Minibinder variants against Coiled-coil domain containing 42

The target is Coiled-coil domain containing 42, from Boreoeutheria.

Target sequence: MARYKTLVSMHSDLMQSAQEGQEKIERAKARLARYMEEKDDEVLQHNNELARLQMRFDRARSDVIIWESRWAHIQNTAAKKTLLLGTIKMATLNLFQIVSKQLKETTEVSLEDTHKQLDMIQQFIQDLTDIWAEVKKKDQQQIRV

Starting binder sequence: SGSSEEESEENRAEAKKMLKKAKKILKKLEKWEKKIEEEGGDEEDEELLALVRYLRSLTRGFIGIINEFLAA

A model of the two together, with the target as the first chain:
């Protein structure tokens, strides 16, 4: 009788220890699961931040490309204006030289005084028009057979 | 910079003055061309007409260049 009660008590203690061991295992599994979930959430948060940073970088890069294109256009426009202004001055000088040849004059006008050159072209054309008209008027007044 | 923009405005004002003078030249050439066409007839007048037409064409091209500058 006493020996049987000792065996039953030992069996009960072993069963309680096994149950306590199983509960410890289940608690450890739960802690591991929470830890893994927390790390998965941290990875997701980091990936989202990387995506936001990539979007900001892409926006900044796009802005740089846009401003570089605007700068190139401004430089090209300025170069065209400089070339066109130079072409205007050269064309004015060419016209002045052609018109001066018709007057058979060596007029001293600066090669860089474009406005004076234009004024003289205007006056030369007016003077030649008036002379031509006077000559034609005199020719018409002469009666020939 | 601000200096560059002031220089650009001066260049535009200068180009507008040149345009005004070039248009006066064109009008005088067109008037002379008409007079030669109506009242001329000899060989010297035909050579003169060709020269006046050449100068008119150059002046129109010149005006075109100035207008391109002002439009930019």
């Amino acid at each position: 009788m006493a020996r049987y009660k000792t065996l039953v008590s030992m069996h009960s203690d072993l069963m309680q220890s096994a149950q306590e061991g199983q509960e410890k295992i289940e608690r450890a599994k739960a802690r591991l699961a929470r830890y893994m979930e927390e790390k998965d959430d941290e990875v997701l948060q980091h990936n989202n931040e990387l995506a936001r940073l990539q979007m900001r970088f892409d926006r900044a890069r796009s802005d740089v490309i846009i401003w570089e294109s605007r700068w190139a256009h401004i430089q090209n426009t300025a170069a065209k204006k400089t070339l066109l202004l130079g072409t205007i001055k050269m064309a004015t000088l060419n016209l002045f030289q052609i018109v001066s040849k018709q007057l058979k004059e060596t007029t001293e006008v600066s090669l860089e005084d474009t406005h004076k050159q234009l004024d003289m072209i205007q006056q030369f054309i007016q003077d030649l028009t008036d002379i031509w008209a006077e000559v034609k008027k005199k020719d018409q007044q002469q009666i020939r057979v | 910079s601000g200096s560059s923009e002031e220089e650009s405005e001066e260049n535009r004002a200068e180009a507008k003055k040149m345009l005004k003078k070039a248009k006066k030249i064109l009008k005088k050439l067109e008037k002379w061309e008409k007079k030669i066409e109506e009242e001329g007839g000899d060989e010297e007048d035909e050579e003169l007409l060709a020269l006046v037409r050449y100068l008119r064409s150059l002046t129109r091209g010149f005006i075109g260049i100035i207008n391109e500058f002002l439009a930019a």

Nothing here has been measured in an assay; all structures and effects on binding are a model's predictions.

The first variant, N11I/D42W, replaces two polar binder residues with hydrophobic ones, in helix 1 and in the loop between the two helices. The model cannot place the starting binder on the target reliably, so the original residues have no contacts to report. Predicted binding is weaker than that of the starting design, which remains the parent sequence. The variant's placement is also uncertain, and the loss cannot be assigned to either mutation.

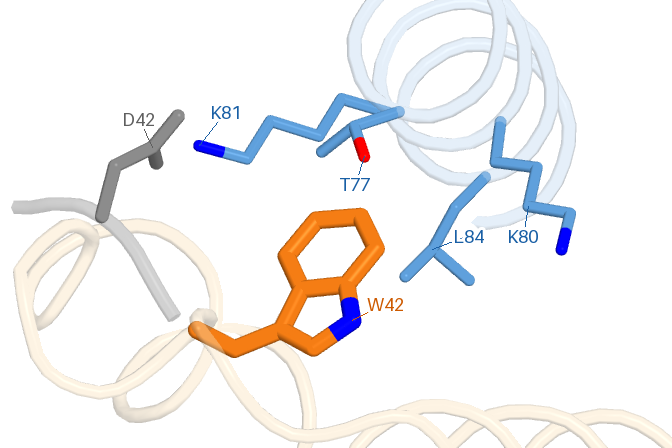
D42W near target T77, K80, K81 and L84, with the old binder laid onto the new pose, the old side chain in gray, the new one in orange and target residues in blue. Each close-up shows one of several predicted models, with close polar atoms joined by dashes; the discussion ignores those that don't recur across predictions.

G2S adds a small polar side chain at the beginning of helix 1, where the glycine has no established partner. Computed affinity roughly matches that of the parent sequence. The binding mode stays unresolved, and the serine is not kept.

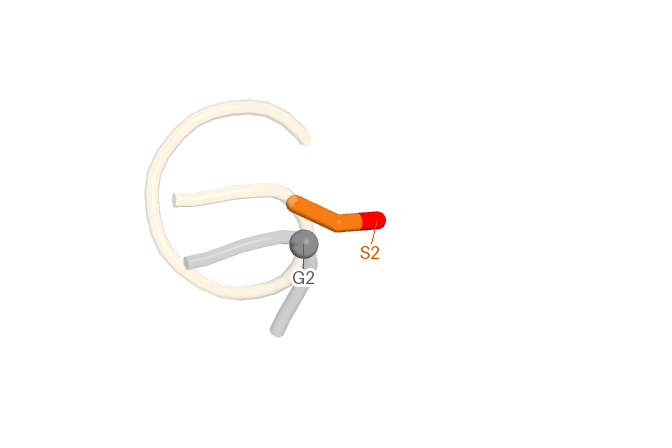
G2S, with no target residue close enough to be drawn.

L51E puts a negative charge in helix 2, in place of a leucine whose contacts are undefined. In the model, this seems not to matter for binding. A neutral result in a binder with no settled position says little about what a well-formed interface would tolerate. Leucine stays.

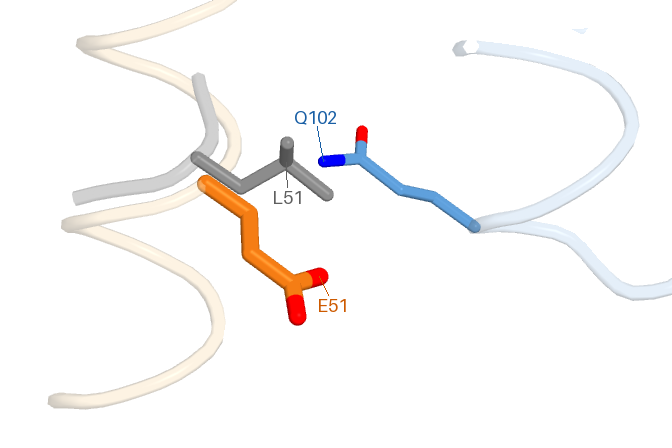
L51E beside target Q102.

K35F exchanges a lysine late in helix 1, also without assigned contacts, for an aromatic ring. Per the model, it probably lowers affinity for the target. No dependable arrangement of the two chains emerges to explain why, and the mutation is dropped.

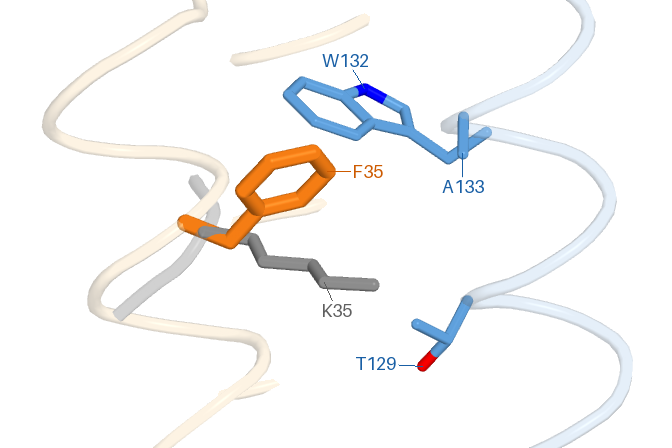
K35F with target T129, W132 and A133.

L29Y replaces a helix 1 leucine, whose partners are likewise uncertain, with a larger ring bearing a hydroxyl. The variant shows poorer predicted binding and is set aside. It still docks ambiguously, so a preference for a compact aliphatic side chain here is only an inference from the chemistry.

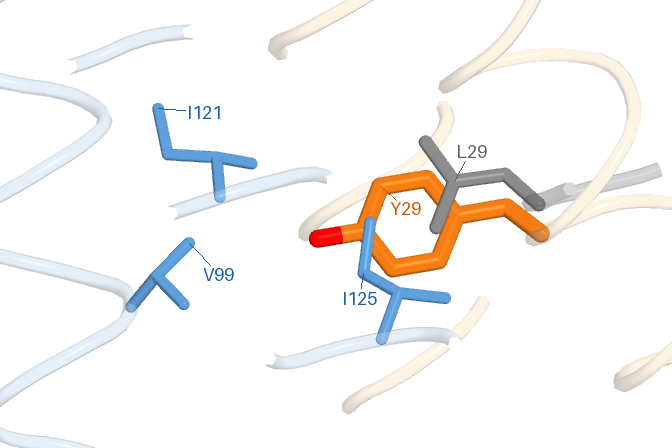
L29Y with target V99, I121 and I125.

E14L/I25A removes a charge from helix 1 and shortens one of its hydrophobic side chains, both at positions with no reliable contacts in the parent sequence. The prediction is a regression. Alanine offers less surface to bury than isoleucine, but without a trustworthy structure or separate variants, either mutation could be responsible. Neither is retained.

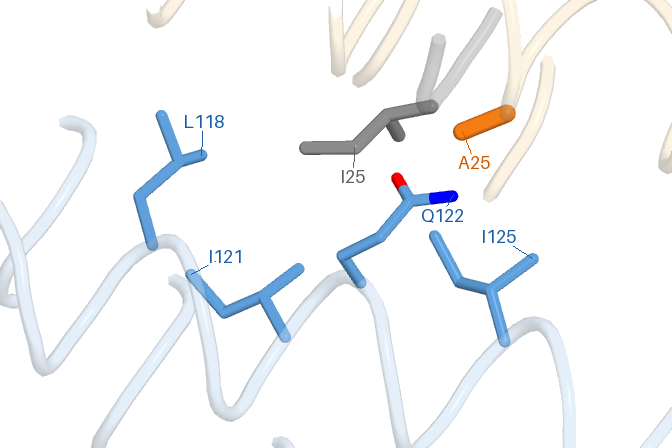
I25A with target L118, I121, Q122 and I125.

W32H/A72L puts a smaller, more polar ring in helix 1 and a larger hydrophobic residue at the binder's C-terminus. Neither old residue has a defined partner. Modelled binding is stronger than that of the parent sequence, and the binder now takes a definite position. Its H32 rests against target T129 and W132, while its L72 lies against target T77, K80 and K81. Leucine may help by covering the hydrocarbon portions of those lysines, although the variant does not separate the two mutations. Both are carried into the new parent sequence.

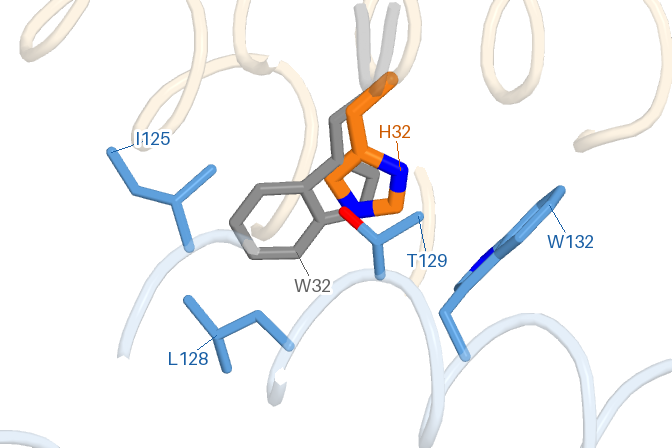
W32H with target I125, L128, T129 and W132.

Y54D/E68S shortens two side chains in helix 2. In the parent sequence, Y54 only grazes target I98, and E68 leans on target L84. Predicted affinity decreases sharply. The model can no longer place the binder reliably, so new contacts cannot be described. Aspartate would bring a charge near a hydrophobic residue, serine would offer less packing surface, and both favor helices less than the residues they replace. Any of these effects could contribute, and the pair is discarded.

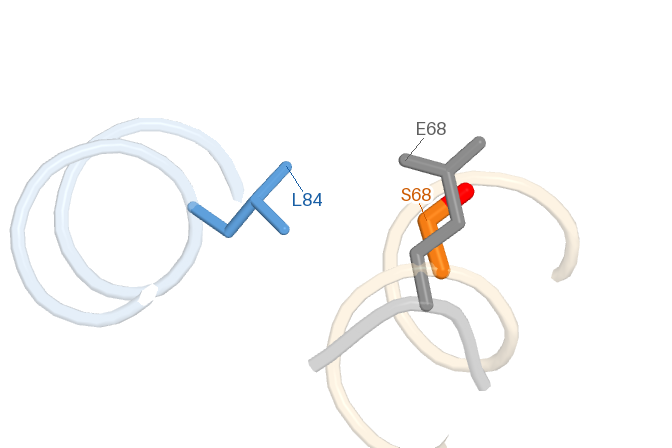
E68S beside target L84.

L55W/F69W introduces two tryptophans into helix 2. Binder L55 makes light contact with target L95 and I98, while binder F69 sits against target K81, L84 and L85. In the prediction, this seems to hurt binding badly. The defined binding mode is lost, perhaps because one or both bulky rings cannot fit between closely packed helices. The parent sequence is unchanged.

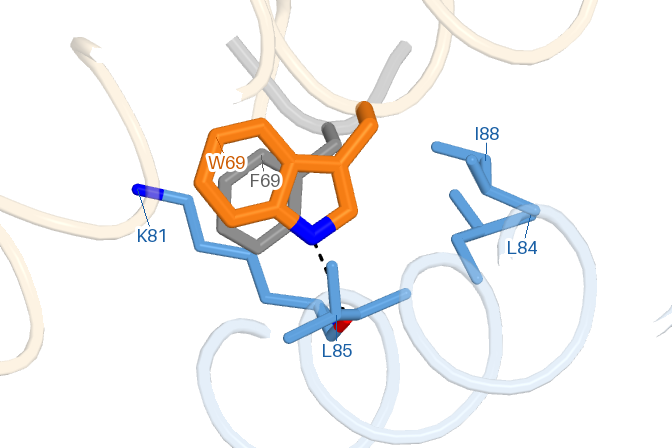
F69W with target K81, L84, L85 and I88.

F62L trades an aromatic residue in helix 2 for a smaller aliphatic one. The phenylalanine contacts target I88, A91, T92 and L118. According to the model, the mutation probably boosts affinity by a large margin. Of those partners, L62 keeps only I88, but binder I25 on the other helix now meets target L118. A plausible reading is that the ring crowds the interface and leucine lets helix 1 settle against the target. A residue with more neighbors is therefore not necessarily a better fit. F62L joins the parent sequence.

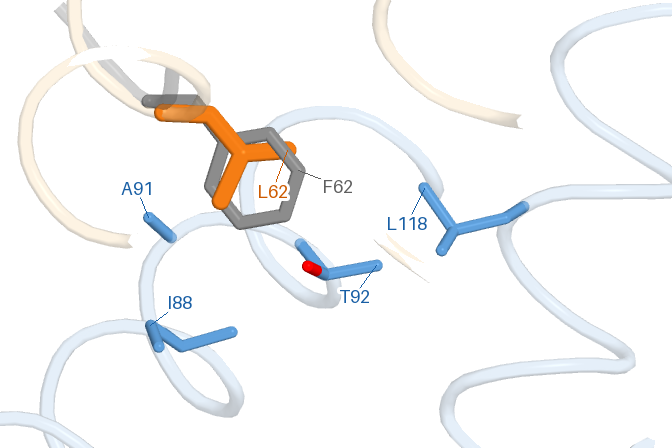
F62L with target I88, A91, T92 and L118.

M18P/F69L alters both helices. Binder M18 touches target I88, T114, H115 and L118, and binder F69 covers target K81, L84 and L85. The variant shows much poorer computed binding. P18 reaches only target H115, and the hydrogen bond from binder E14 to that histidine disappears. L69 keeps the phenylalanine's partners and adds target I88. Proline is the likelier cause, since it lacks the backbone amide hydrogen that a helix needs, but F69L is not tested alone. Neither goes forward.

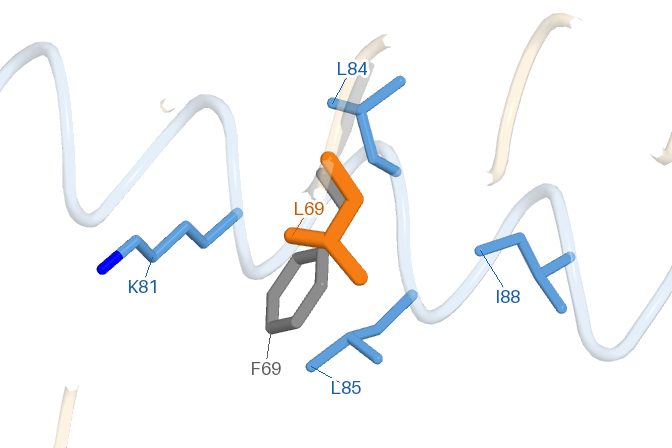
F69L with target K81, L84, L85 and I88.

N11D/H32W adds a negative charge early in helix 1 and returns position 32 to tryptophan. In the parent sequence, N11 lies against target L85, and H32 against target T129 and W132. The predicted result is an improvement. D11 only brushes target L85, whereas W32 keeps the histidine's partners and extends to target L128. Binder L72 also gains contact with target L84. The broader ring plausibly covers its largely hydrophobic patch better, though the aspartate may contribute too. Both mutations enter the parent sequence.

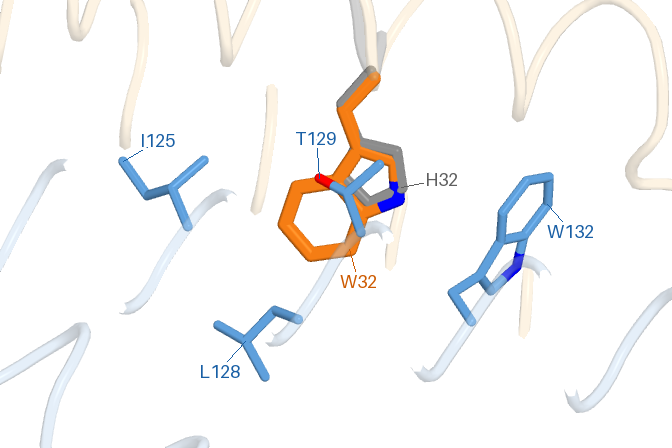
H32W with target I125, L128, T129 and W132.

M18Q substitutes a polar side chain of similar length for the helix 1 methionine that contacts target I88, T114, H115 and L118. Modelled binding is on par with that of the parent sequence. Q18 retains target H115 and L118, so the other contacts appear dispensable. Glutamine suits a helix, and its tolerance here is consistent with proline acting through the backbone in M18P/F69L. Methionine stays.

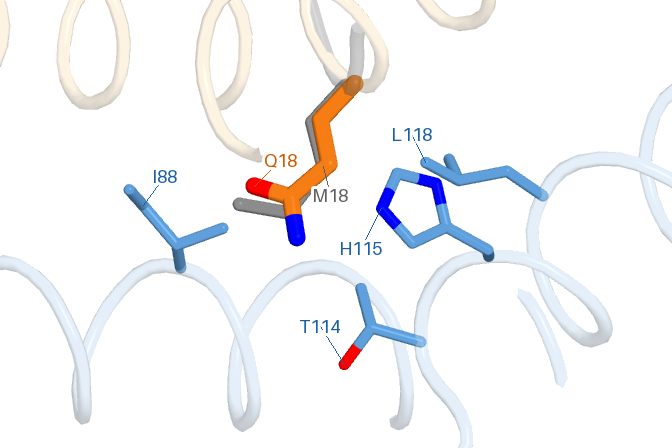
M18Q with target I88, T114, H115 and L118.

D42L removes a charge from the connecting loop, where the aspartate forms a salt bridge with target K136 but also lies near the negatively charged target D139. Computed affinity is about level with that of the parent sequence. Leucine makes only glancing contact with both residues, and losing an attraction together with a repulsion may leave little net effect. The mutation is not adopted.

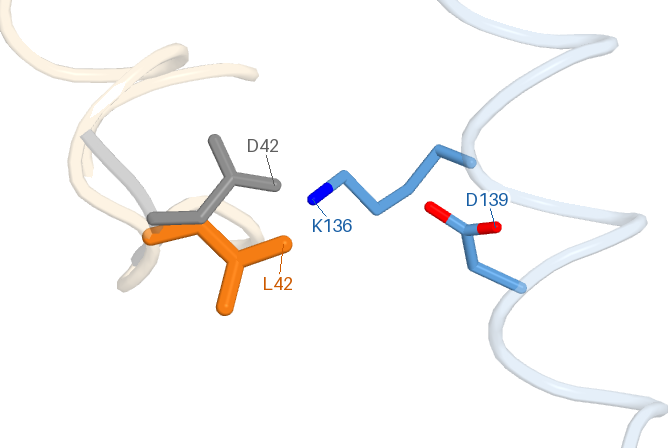
D42L with target K136 and D139.

E14D shortens the helix 1 glutamate that hydrogen-bonds to target H115, while keeping its charge. It seems to make no real difference to predicted binding. Aspartate scarcely reaches the histidine and the bond is lost, which suggests that this bond contributes little. Glutamate is retained.

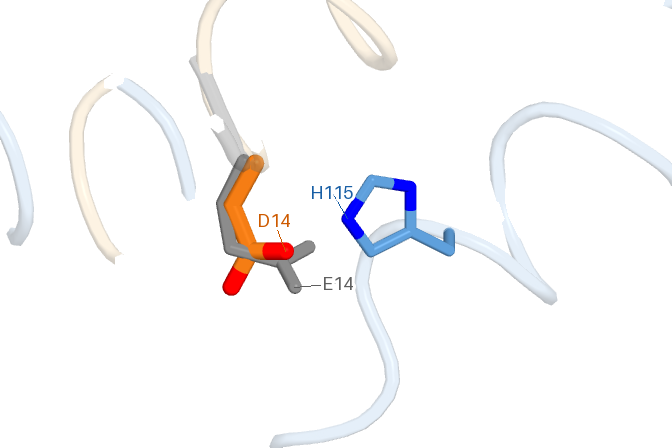
E14D beside target H115.

L29K/L58I replaces a leucine in each helix. Binder L29 rests on target I125, and binder L58 on target L95. The model indicates that the pair probably lowers affinity. Both new residues keep the same partners, so the contacts alone do not explain the loss. Lysine puts a charge beside a hydrophobic residue, and a preference for leucine at 29 would also fit L29Y. However, isoleucine branches closer to the backbone and could disturb the fit at 58. Neither mutation is kept.

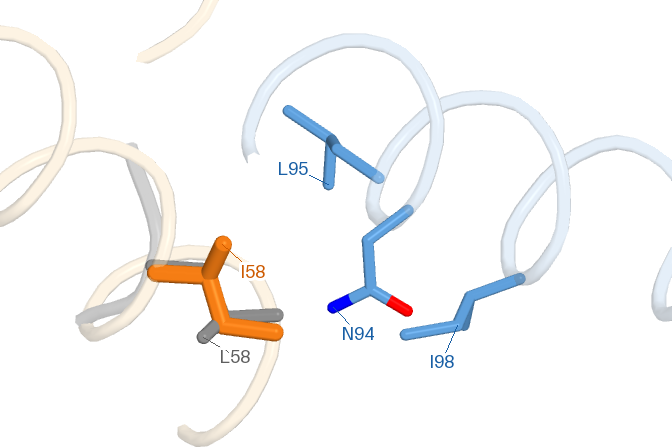
L58I with target N94, L95 and I98.

The best design overall is the parent sequence produced by N11D/H32W. It differs from the start by N11D/F62L/A72L, ranks far above it in predicted binding, and has a confidently modelled interface.

Final binder sequence: SGSSEEESEEDRAEAKKMLKKAKKILKKLEKWEKKIEEEGGDEEDEELLALVRYLRSLTRGLIGIINEFLAL

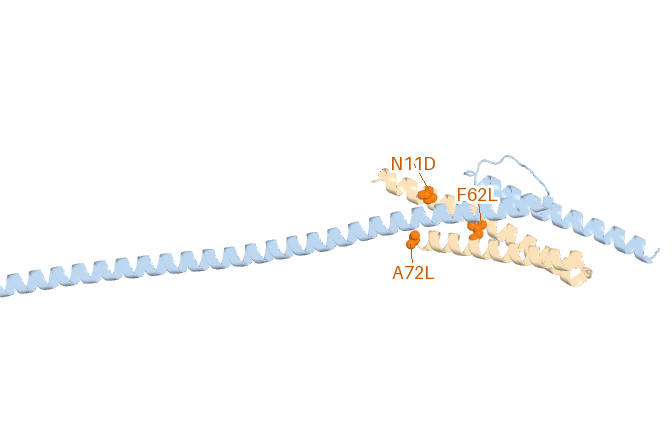
The whole final complex, with the target in pale blue, the binder in pale orange and the side chains that differ from the start as orange spheres.

The predictions favor a binder whose two helices lay a long, closely fitted hydrophobic face against the target. On binder helix 2, L55 meets target L95, I98 and V99, and L58 also meets target L95. Binder L62, I65 and I66 gather around target I88, while binder F69 and L72 together cover target K80, K81, L84 and L85. The clearest single preference is for leucine over phenylalanine at 62. On helix 1, binder I25 meets target L118, I121 and Q122, binder L29 meets target I125, and binder W32 spans target L128, T129 and W132. Medium aliphatic side chains appear to suit the middle of this face, with aromatic rings toward its ends at 32 and 69. Support for those rings, and for leucine at 72, comes only from paired mutations.

Polar contacts border that face: binder S8 with target K81, binder K21 with target D119, binder K28 with target Q126, and binder D45 with target W132 and K136. Their importance is untested, while binder positions 14, 18 and 42 accept aspartate, glutamine and leucine, respectively, with little predicted change. The predictions argue against adding aromatic bulk at binder positions 29, 35 and 62. With less certainty about the individual mutations, they also argue against tryptophans at 55 and 69, proline within helix 1, a charge at 29, and short polar residues at 54 and 68.